# Minibinder design against a Flavobacterium DUF4468 domain-containing protein

Target, a DUF4468 domain-containing protein from Flavobacterium: MKKIFFFLMLLVSTIVPAQRFELLEGDLKNVRGINAYNVTFDYSQMKVHGYETEEAFLTDKMSIRKGDKAEKFKEEWFSDRENRYEPSFIAYFNKRFPNGEIKVEKNPEVKYTMNVSTIWVYPGYVVEPAKISAIITISETGNPQKILAKLQFDKSIGLEENQYNGHRGDRMAGAYEKLAKNMVIQLKRFL

Starting binder: SLFFPFMDPDEFISQLMDAMNEIQNLLWENLEEMSPEDRERFFEIIDRYGNFRENKKSMSDEALEATVEQLLEDLEYLIAVNEEIDAADEQ

Structure prediction before any mutation:
Amino acid sequence: MKKIFFFLMLLVSTIVPAQRFELLEGDLKNVRGINAYNVTFDYSQMKVHGYETEEAFLTDKMSIRKGDKAEKFKEEWFSDRENRYEPSFIAYFNKRFPNGEIKVEKNPEVKYTMNVSTIWVYPGYVVEPAKISAIITISETGNPQKILAKLQFDKSIGLEENQYNGHRGDRMAGAYEKLAKNMVIQLKRFL
Amino acid sequence: SLFFPFMDPDEFISQLMDAMNEIQNLLWENLEEMSPEDRERFFEIIDRYGNFRENKKSMSDEALEATVEQLLEDLEYLIAVNEEIDAADEQ
């Protein structure tokens, strides 16, 4: 009995669970007991699928739009970050903790920061959802070099059932909602 | 065949899909400038194109050719709607 149980424990300990993310640095055990995060968003490393640079993407998409619609596309591409993507991430994240077990907010006085760095985007089309890849880093707000956990989430796909297939900004916001869901799932394992 | 002899059919279909993707994004941004009739037809085309994307690999050659012919007509129509919107906006 004990020899069989010990052998089964060894077999279980060698099985790596399927991961929805890649752990790049630190460990999620380090965030146990944290109830609040300052959240920040970074787009400086973002690549757009199919283009060498974000500028090449914008130039191409503006070239097929007439009059003030070209500049409106560019304005919305950047303003949607603050107006759609970031609010969708924050609202969904906090909704998943209805008793306030963990919350995120834009507040640099919070001791720990969750940085959401978008590294790749596929904006999708009317009949195809948007997708994003991001690196989420948890660190001390006053000491960003002290990394508690750093995770990469690849190709978070917006919800297929909703309005995200219509307007590009809505499709993108859906992908950020899904990113928040994926992060919440990981944090719940360490409550 | 609907295709010219100088173009690979797969490349032609790829270009058709790229054009459909782009024109649908443009028109969605301008839905409120479309007539109710144009909007209804636009949504019919979205559905037809979405079904094509899902099923093209399993279609017979005859079904594929007929569907591509329809989608070309759809594309021409949507381009014309977009040109009408652009012209009206310049007024």

All structures and binding effects described here are computed, not measured.

Candidate 1 introduces Q24L, N25D and M34L into the binder. In helix 1, Q24 rests against target V126, while N25 lies on target Y125 and hydrogen-bonds to the V126 backbone. Loop residue M34 has no stable contact. The result is a large predicted improvement on the starting binder. L24 and D25 keep the old contacts, D25 adds salt bridges to target R168 and R171, and L34 stays uninvolved. A carboxylate beside these arginines is the likeliest explanation, although no mutation is tested alone. This becomes the working design.

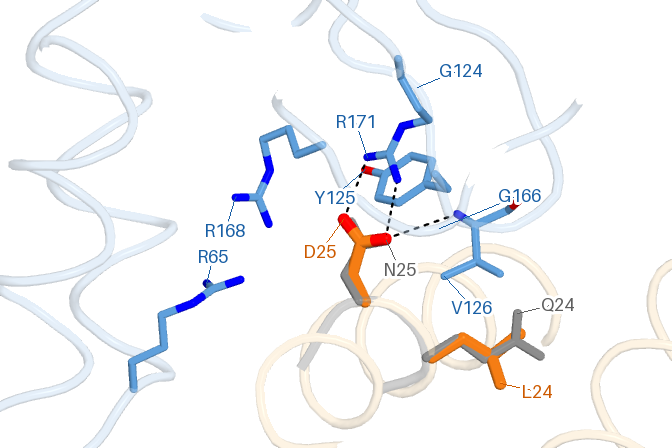
N25D and Q24L near target Y125, V126, R168 and R171, with old side chains gray, new ones orange and target residues blue. The close-ups each come from a single predicted structure, whose polar contacts are dashed; a bond that most other predictions lack is treated as absent in the text.

Candidate 2 carries E29Q, D47N and R53E. Binder E29, in helix 1, forms salt bridges with target R65 and R168. In helix 2, D47 grazes target Y164, and R53 meets target V127 and pairs with E128. Predicted binding is greatly diminished, so the working design stands. Q29 only hydrogen-bonds to target R65 and the K69 backbone, N47 has no lasting contact, and E53 sits near target E128. Trading charge pairs for a repulsion probably explains the drop.

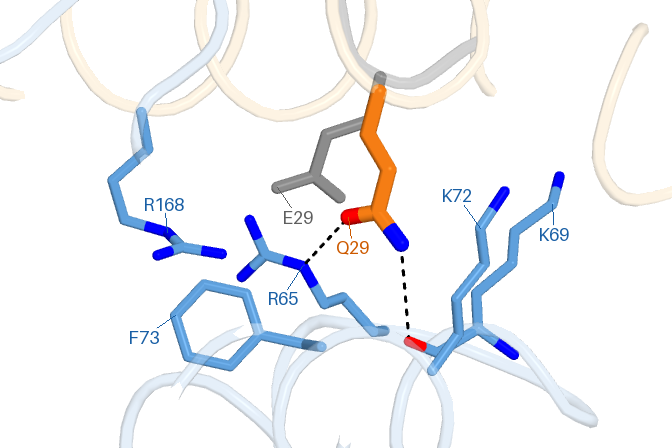
E29Q with target R65, K69 and R168.

Candidate 3 combines L24V, D25I and E90Y. Binder L24 touches target V126, D25 engages target Y125, V126, R168 and R171, and E90 in helix 3 has no regular partner. The mutant is expected to be far inferior to the working design and is dropped. The model cannot place it reliably, so its contacts are unknown. Isoleucine cannot pair with arginines, and β-branched residues suit helices poorly, either of which could matter.

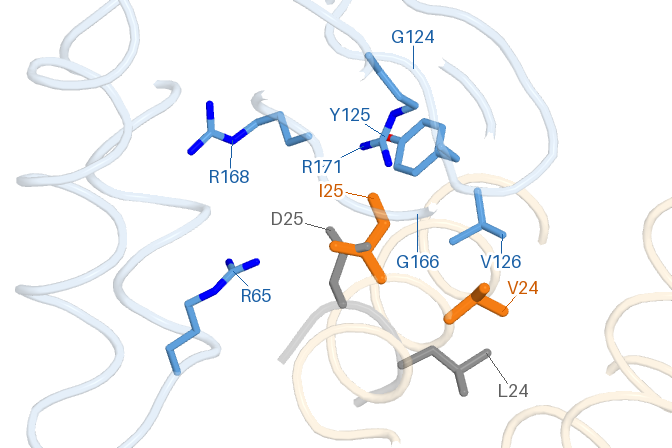
D25I and L24V with target Y125, V126, R168 and R171.

Candidate 4 makes E29R and D86E. Binder E29 pairs with target R65 and R168, and D86 in helix 3 leans on target K66. This is a large predicted regression from the working design and is not kept. R29 lies against target G166 and H167, and E86 pairs with target K69. Binder N30 stops resting on K69 and E33 loses its salt bridge there, while W28 gains target N165. A positive charge facing arginines plausibly displaces the binder.

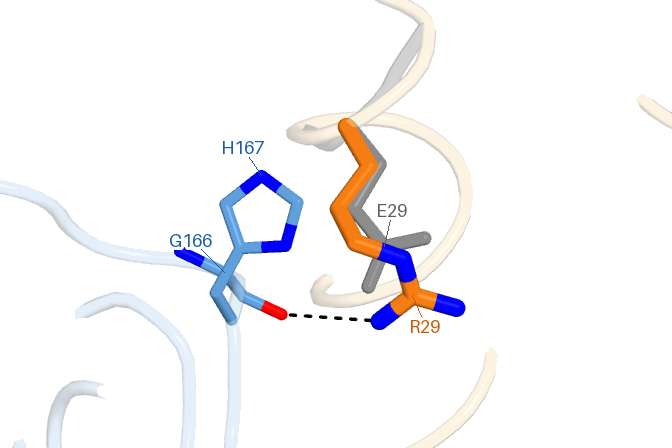
E29R near target G166 and H167, with the old binder superimposed on the new pose.

Candidate 5 pairs D25W with D86E. Binder D25 bonds to the target V126 backbone and to R168 and R171, while D86 touches target K66. Computed binding is sharply diminished, and the working design stays. W25 spreads over target K61, F73, P123, Y125 and R168, and E86 gains a salt bridge to K66. The broader contact apparently cannot replace the aspartate's hydrogen bond and charge pairs.

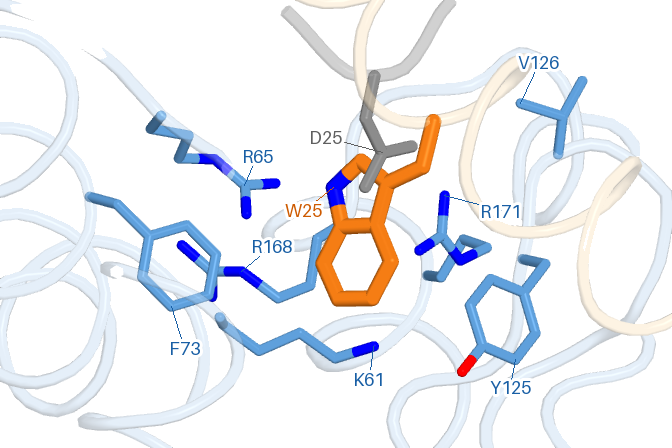
D25W with target K61, F73, Y125, R168 and R171.

Candidate 6 has E33K and D86L. Binder E33, at the end of helix 1, forms a salt bridge with target K69, and D86 sits against target K66. The modelled binder is far inferior to the working design and is set aside. L86 still reaches K66, but K33 finds no steady partner. Binder D89 also loses its bridge to K69, and N30 no longer lies against it, although E29 gains a backbone hydrogen bond there. Making the binder more positive beside these lysines is the probable cost.

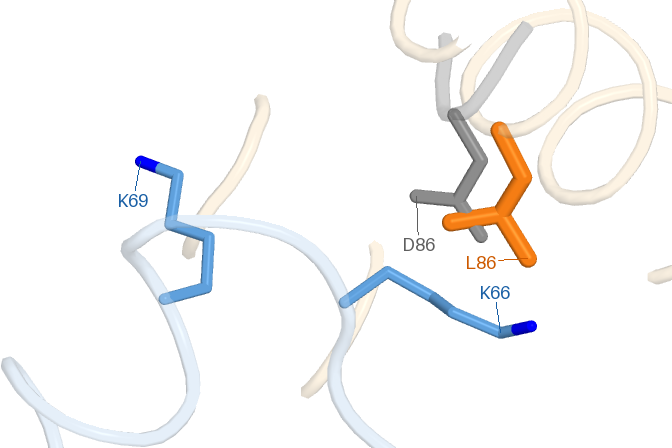
D86L with target K66 and K69.

Candidate 7 changes helix 1 with N21R, W28T and N30Q. Binder N21 touches target Y125, W28 covers target V126 and G166, and N30 hydrogen-bonds to target K69. The prediction is a clear regression, leaving the working design in place. R21 adds a salt bridge to target E128 and Q30 keeps the K69 bond, but T28 only skims V126, G166 and H167. Binder D86 replaces E33 as a partner of K69. Losing the broad tryptophan ring may outweigh the new charge pair.

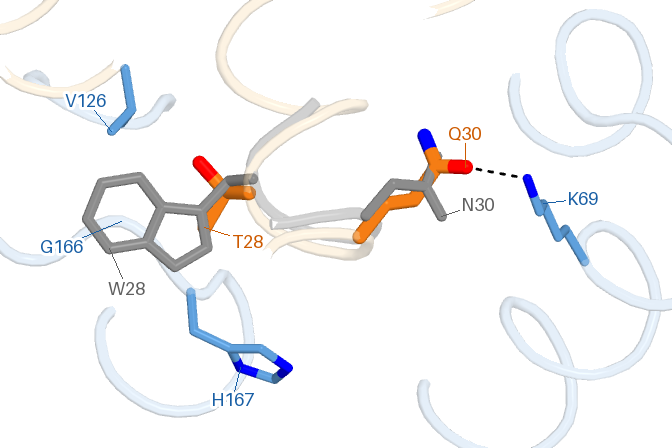
W28T and N30Q with target K69, V126, G166 and H167.

Candidate 8 brings L26Y, W28N and I46M. Binder L26 nestles against target I64 and R65, W28 against target V126 and G166, and I46 in helix 2 against target V126 and Y164. Binding is predicted to be much diminished, and none is retained. Y26 loses I64 and M46 loses Y164. N28 keeps V126 and hydrogen-bonds to the G166 backbone, but offers far less nonpolar surface. A poorer hydrophobic fit is the likely cause.

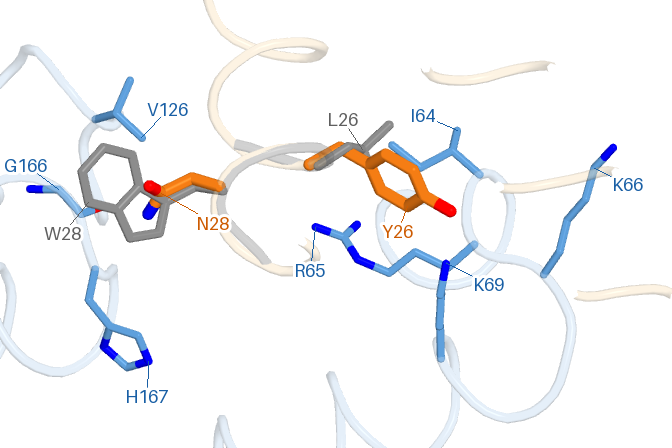
W28N and L26Y with target I64, R65, V126 and G166.

Candidate 9 consists of L26A and E90F. Binder L26 contacts target I64 and R65, whereas E90 has no consistent contact. For target binding, the mutant is predicted to be far inferior to the working design, which stands. A26 hardly reaches R65, F90 remains unengaged, and binder N30 loses its hydrogen bond to target K69. Alanine seems too small for this spot, and since the tyrosine variant also misses I64, shape probably matters as well as size.

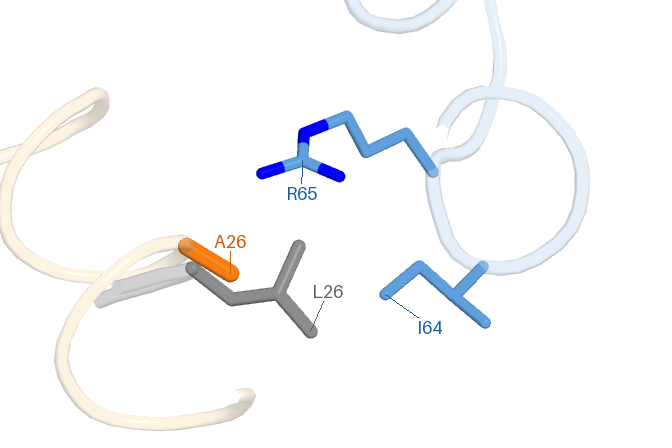
L26A with target I64 and R65.

Candidate 10 alters helix 2 with G50H and R53Y. Binder G50 makes no stable contact, while R53 touches target V127 and forms a salt bridge with E128. The pair is a clear predicted improvement on the working design. H50 reaches target V127, N162 and Y164, and Y53 lies across V127 and E128. Binder N21 and D47 gain hydrogen bonds to target E128 and Y164, respectively. The rings appear to fill empty space, more than repaying the lost salt bridge, and replacing glycine may also steady the helix. Both mutations join the working design.

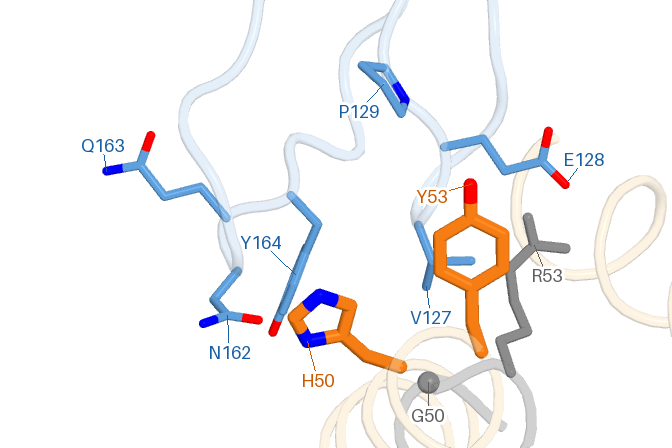
R53Y and G50H with target V127, E128, N162 and Y164.

Candidate 11 applies N21H, L26F and E29L. Binder N21 contacts target Y125 and E128, L26 meets target I64 and R65, and E29 pairs with target R65 and R168. Modelled binding is heavily diminished, so the candidate is discarded. The binder docks differently: H21 keeps only Y125, F26 has no lasting contact, and L29 lies by target G166 and H167. The lost salt bridges and an ill-fitting ring at 26 may both contribute.

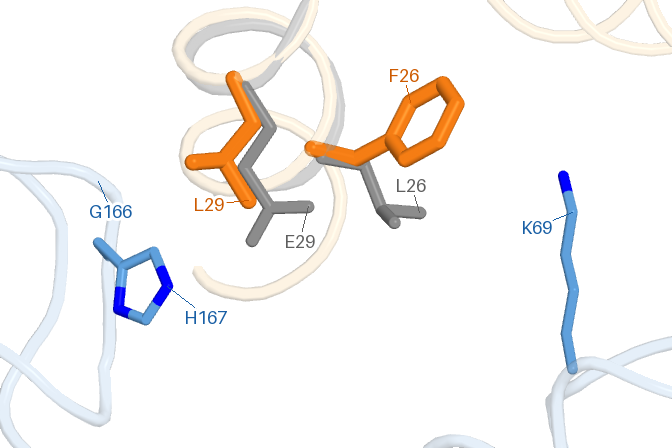
E29L and L26F with target K69, G166 and H167, the old binder overlaid on the new pose.

Candidate 12 contains E22Q, I46A and I85S. Binder E22, in helix 1, pairs with target K61 and hydrogen-bonds to Y125. I46 contacts target V126 and Y164, and I85 in helix 3 brushes target K69. The mutant is computed to be far inferior, and the working design is unchanged. All the new side chains make only glancing contact. Binder D25 also loses target R168, and H50 loses target N162. Removing both a charge pair and hydrophobic bulk presumably loosens the wider interface.

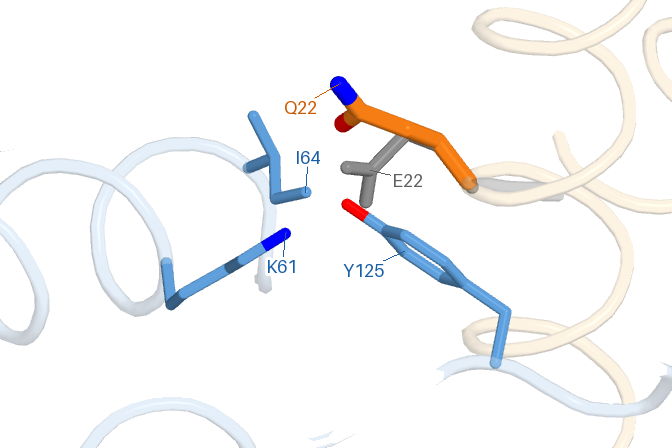
E22Q with target K61, I64 and Y125.

Candidate 13 introduces E54Q, S60G and D86E. Binder E54, in helix 2, grazes target N162, loop residue S60 has no regular partner, and D86 touches target K66. The prediction shows essentially no change from the working design, which is kept. Q54 hydrogen-bonds to N162, G60 stays uninvolved, and E86 still meets K66. D86E looks tolerable here, which suggests that E29R and D25W drive the losses in candidates 4 and 5.

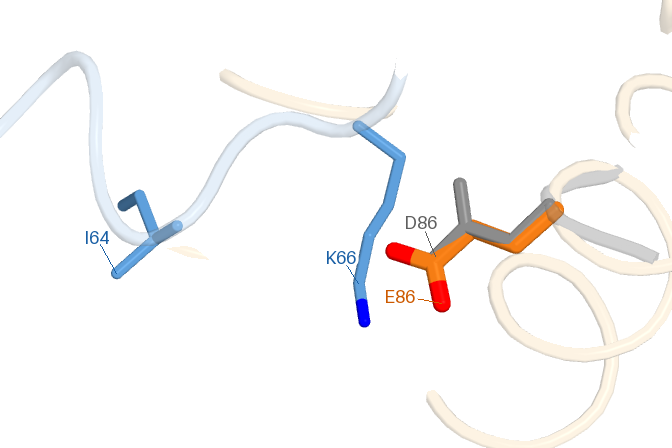
D86E with target I64 and K66.

Candidate 14 makes Y49D, D86I and D89T. Binder Y49, in helix 2, rests on target V127. In helix 3, D86 touches target K66 and D89 pairs with target K69. Expected binding is clearly diminished, and the mutations are not adopted. D49 and I86 keep their neighbours, but T89 disengages. Binder E33 also loses its bridge to K69, and N30 no longer rests on it. Fewer acids near the lysines and a charge beside nonpolar V127 could each be responsible.

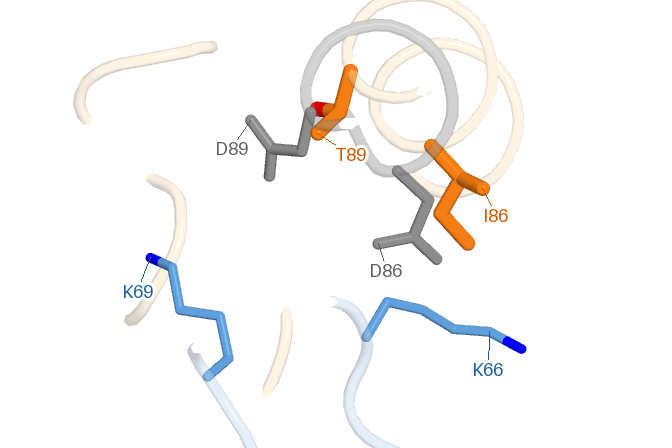
D86I and D89T with target K66 and K69.

Candidate 15 combines W28L, N30E and D89W. Binder W28 covers target V126 and G166, N30 hydrogen-bonds to target K69, and D89 forms a salt bridge with it. The mutant is predicted to be far inferior to the working design and is not taken forward. L28 keeps only V126, E30 touches K69 without bonding, and W89 lies on target D68 and K69. Binder D86 takes over K69 from E33, while N21 and D25 lose their hydrogen bonds to target E128 and V126. The smaller side chain at 28 and rearranged contacts around K69 may unsettle helix 1.

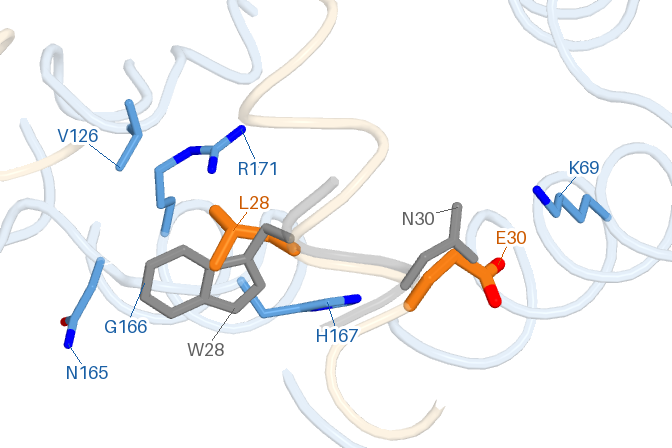
W28L and N30E with target K69, V126 and G166.

The best design overall is candidate 10, carrying Q24L, N25D, M34L, G50H and R53Y. Its interface is modelled with confidence, and its predicted binding is far better than that of the starting binder.

Final binder: SLFFPFMDPDEFISQLMDAMNEILDLLWENLEELSPEDRERFFEIIDRYHNFYENKKSMSDEALEATVEQLLEDLEYLIAVNEEIDAADEQ

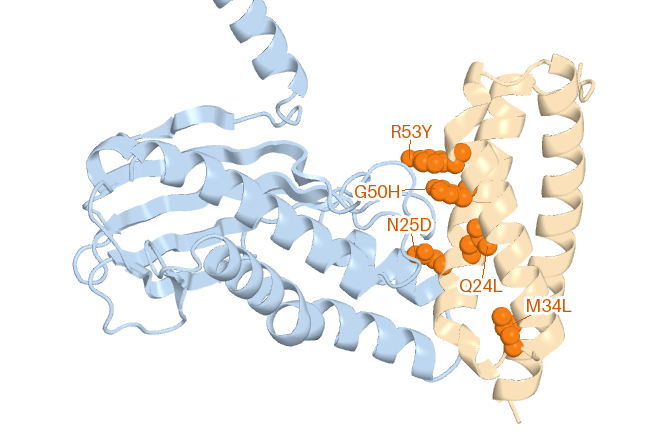
The final complex, with the target pale blue, the binder pale orange and the side chains that differ from the start as orange spheres.

The predictions favor a binder that meets this target's basic residues with acids, although every mutation is judged in combination with others. Binder D25 faces target R168 and R171, E29 faces R65 and R168, E22 faces K61, and E33 and D89 face K69, helped by a hydrogen bond from N30. Binder position 86, beside target K66, appears to accept either acid.

The predictions also favor close nonpolar and aromatic cover. Binder L24, W28 and I46 surround target V126, L26 fits against target I64, and Y49, H50 and Y53 cover target V127, with H50 extending to N162 and Y164. Changes to avoid are neutralizing or reversing the interface acids, shrinking W28 or I46, putting alanine or an aromatic ring at binder position 26, and placing an acid at 53 beside target E128.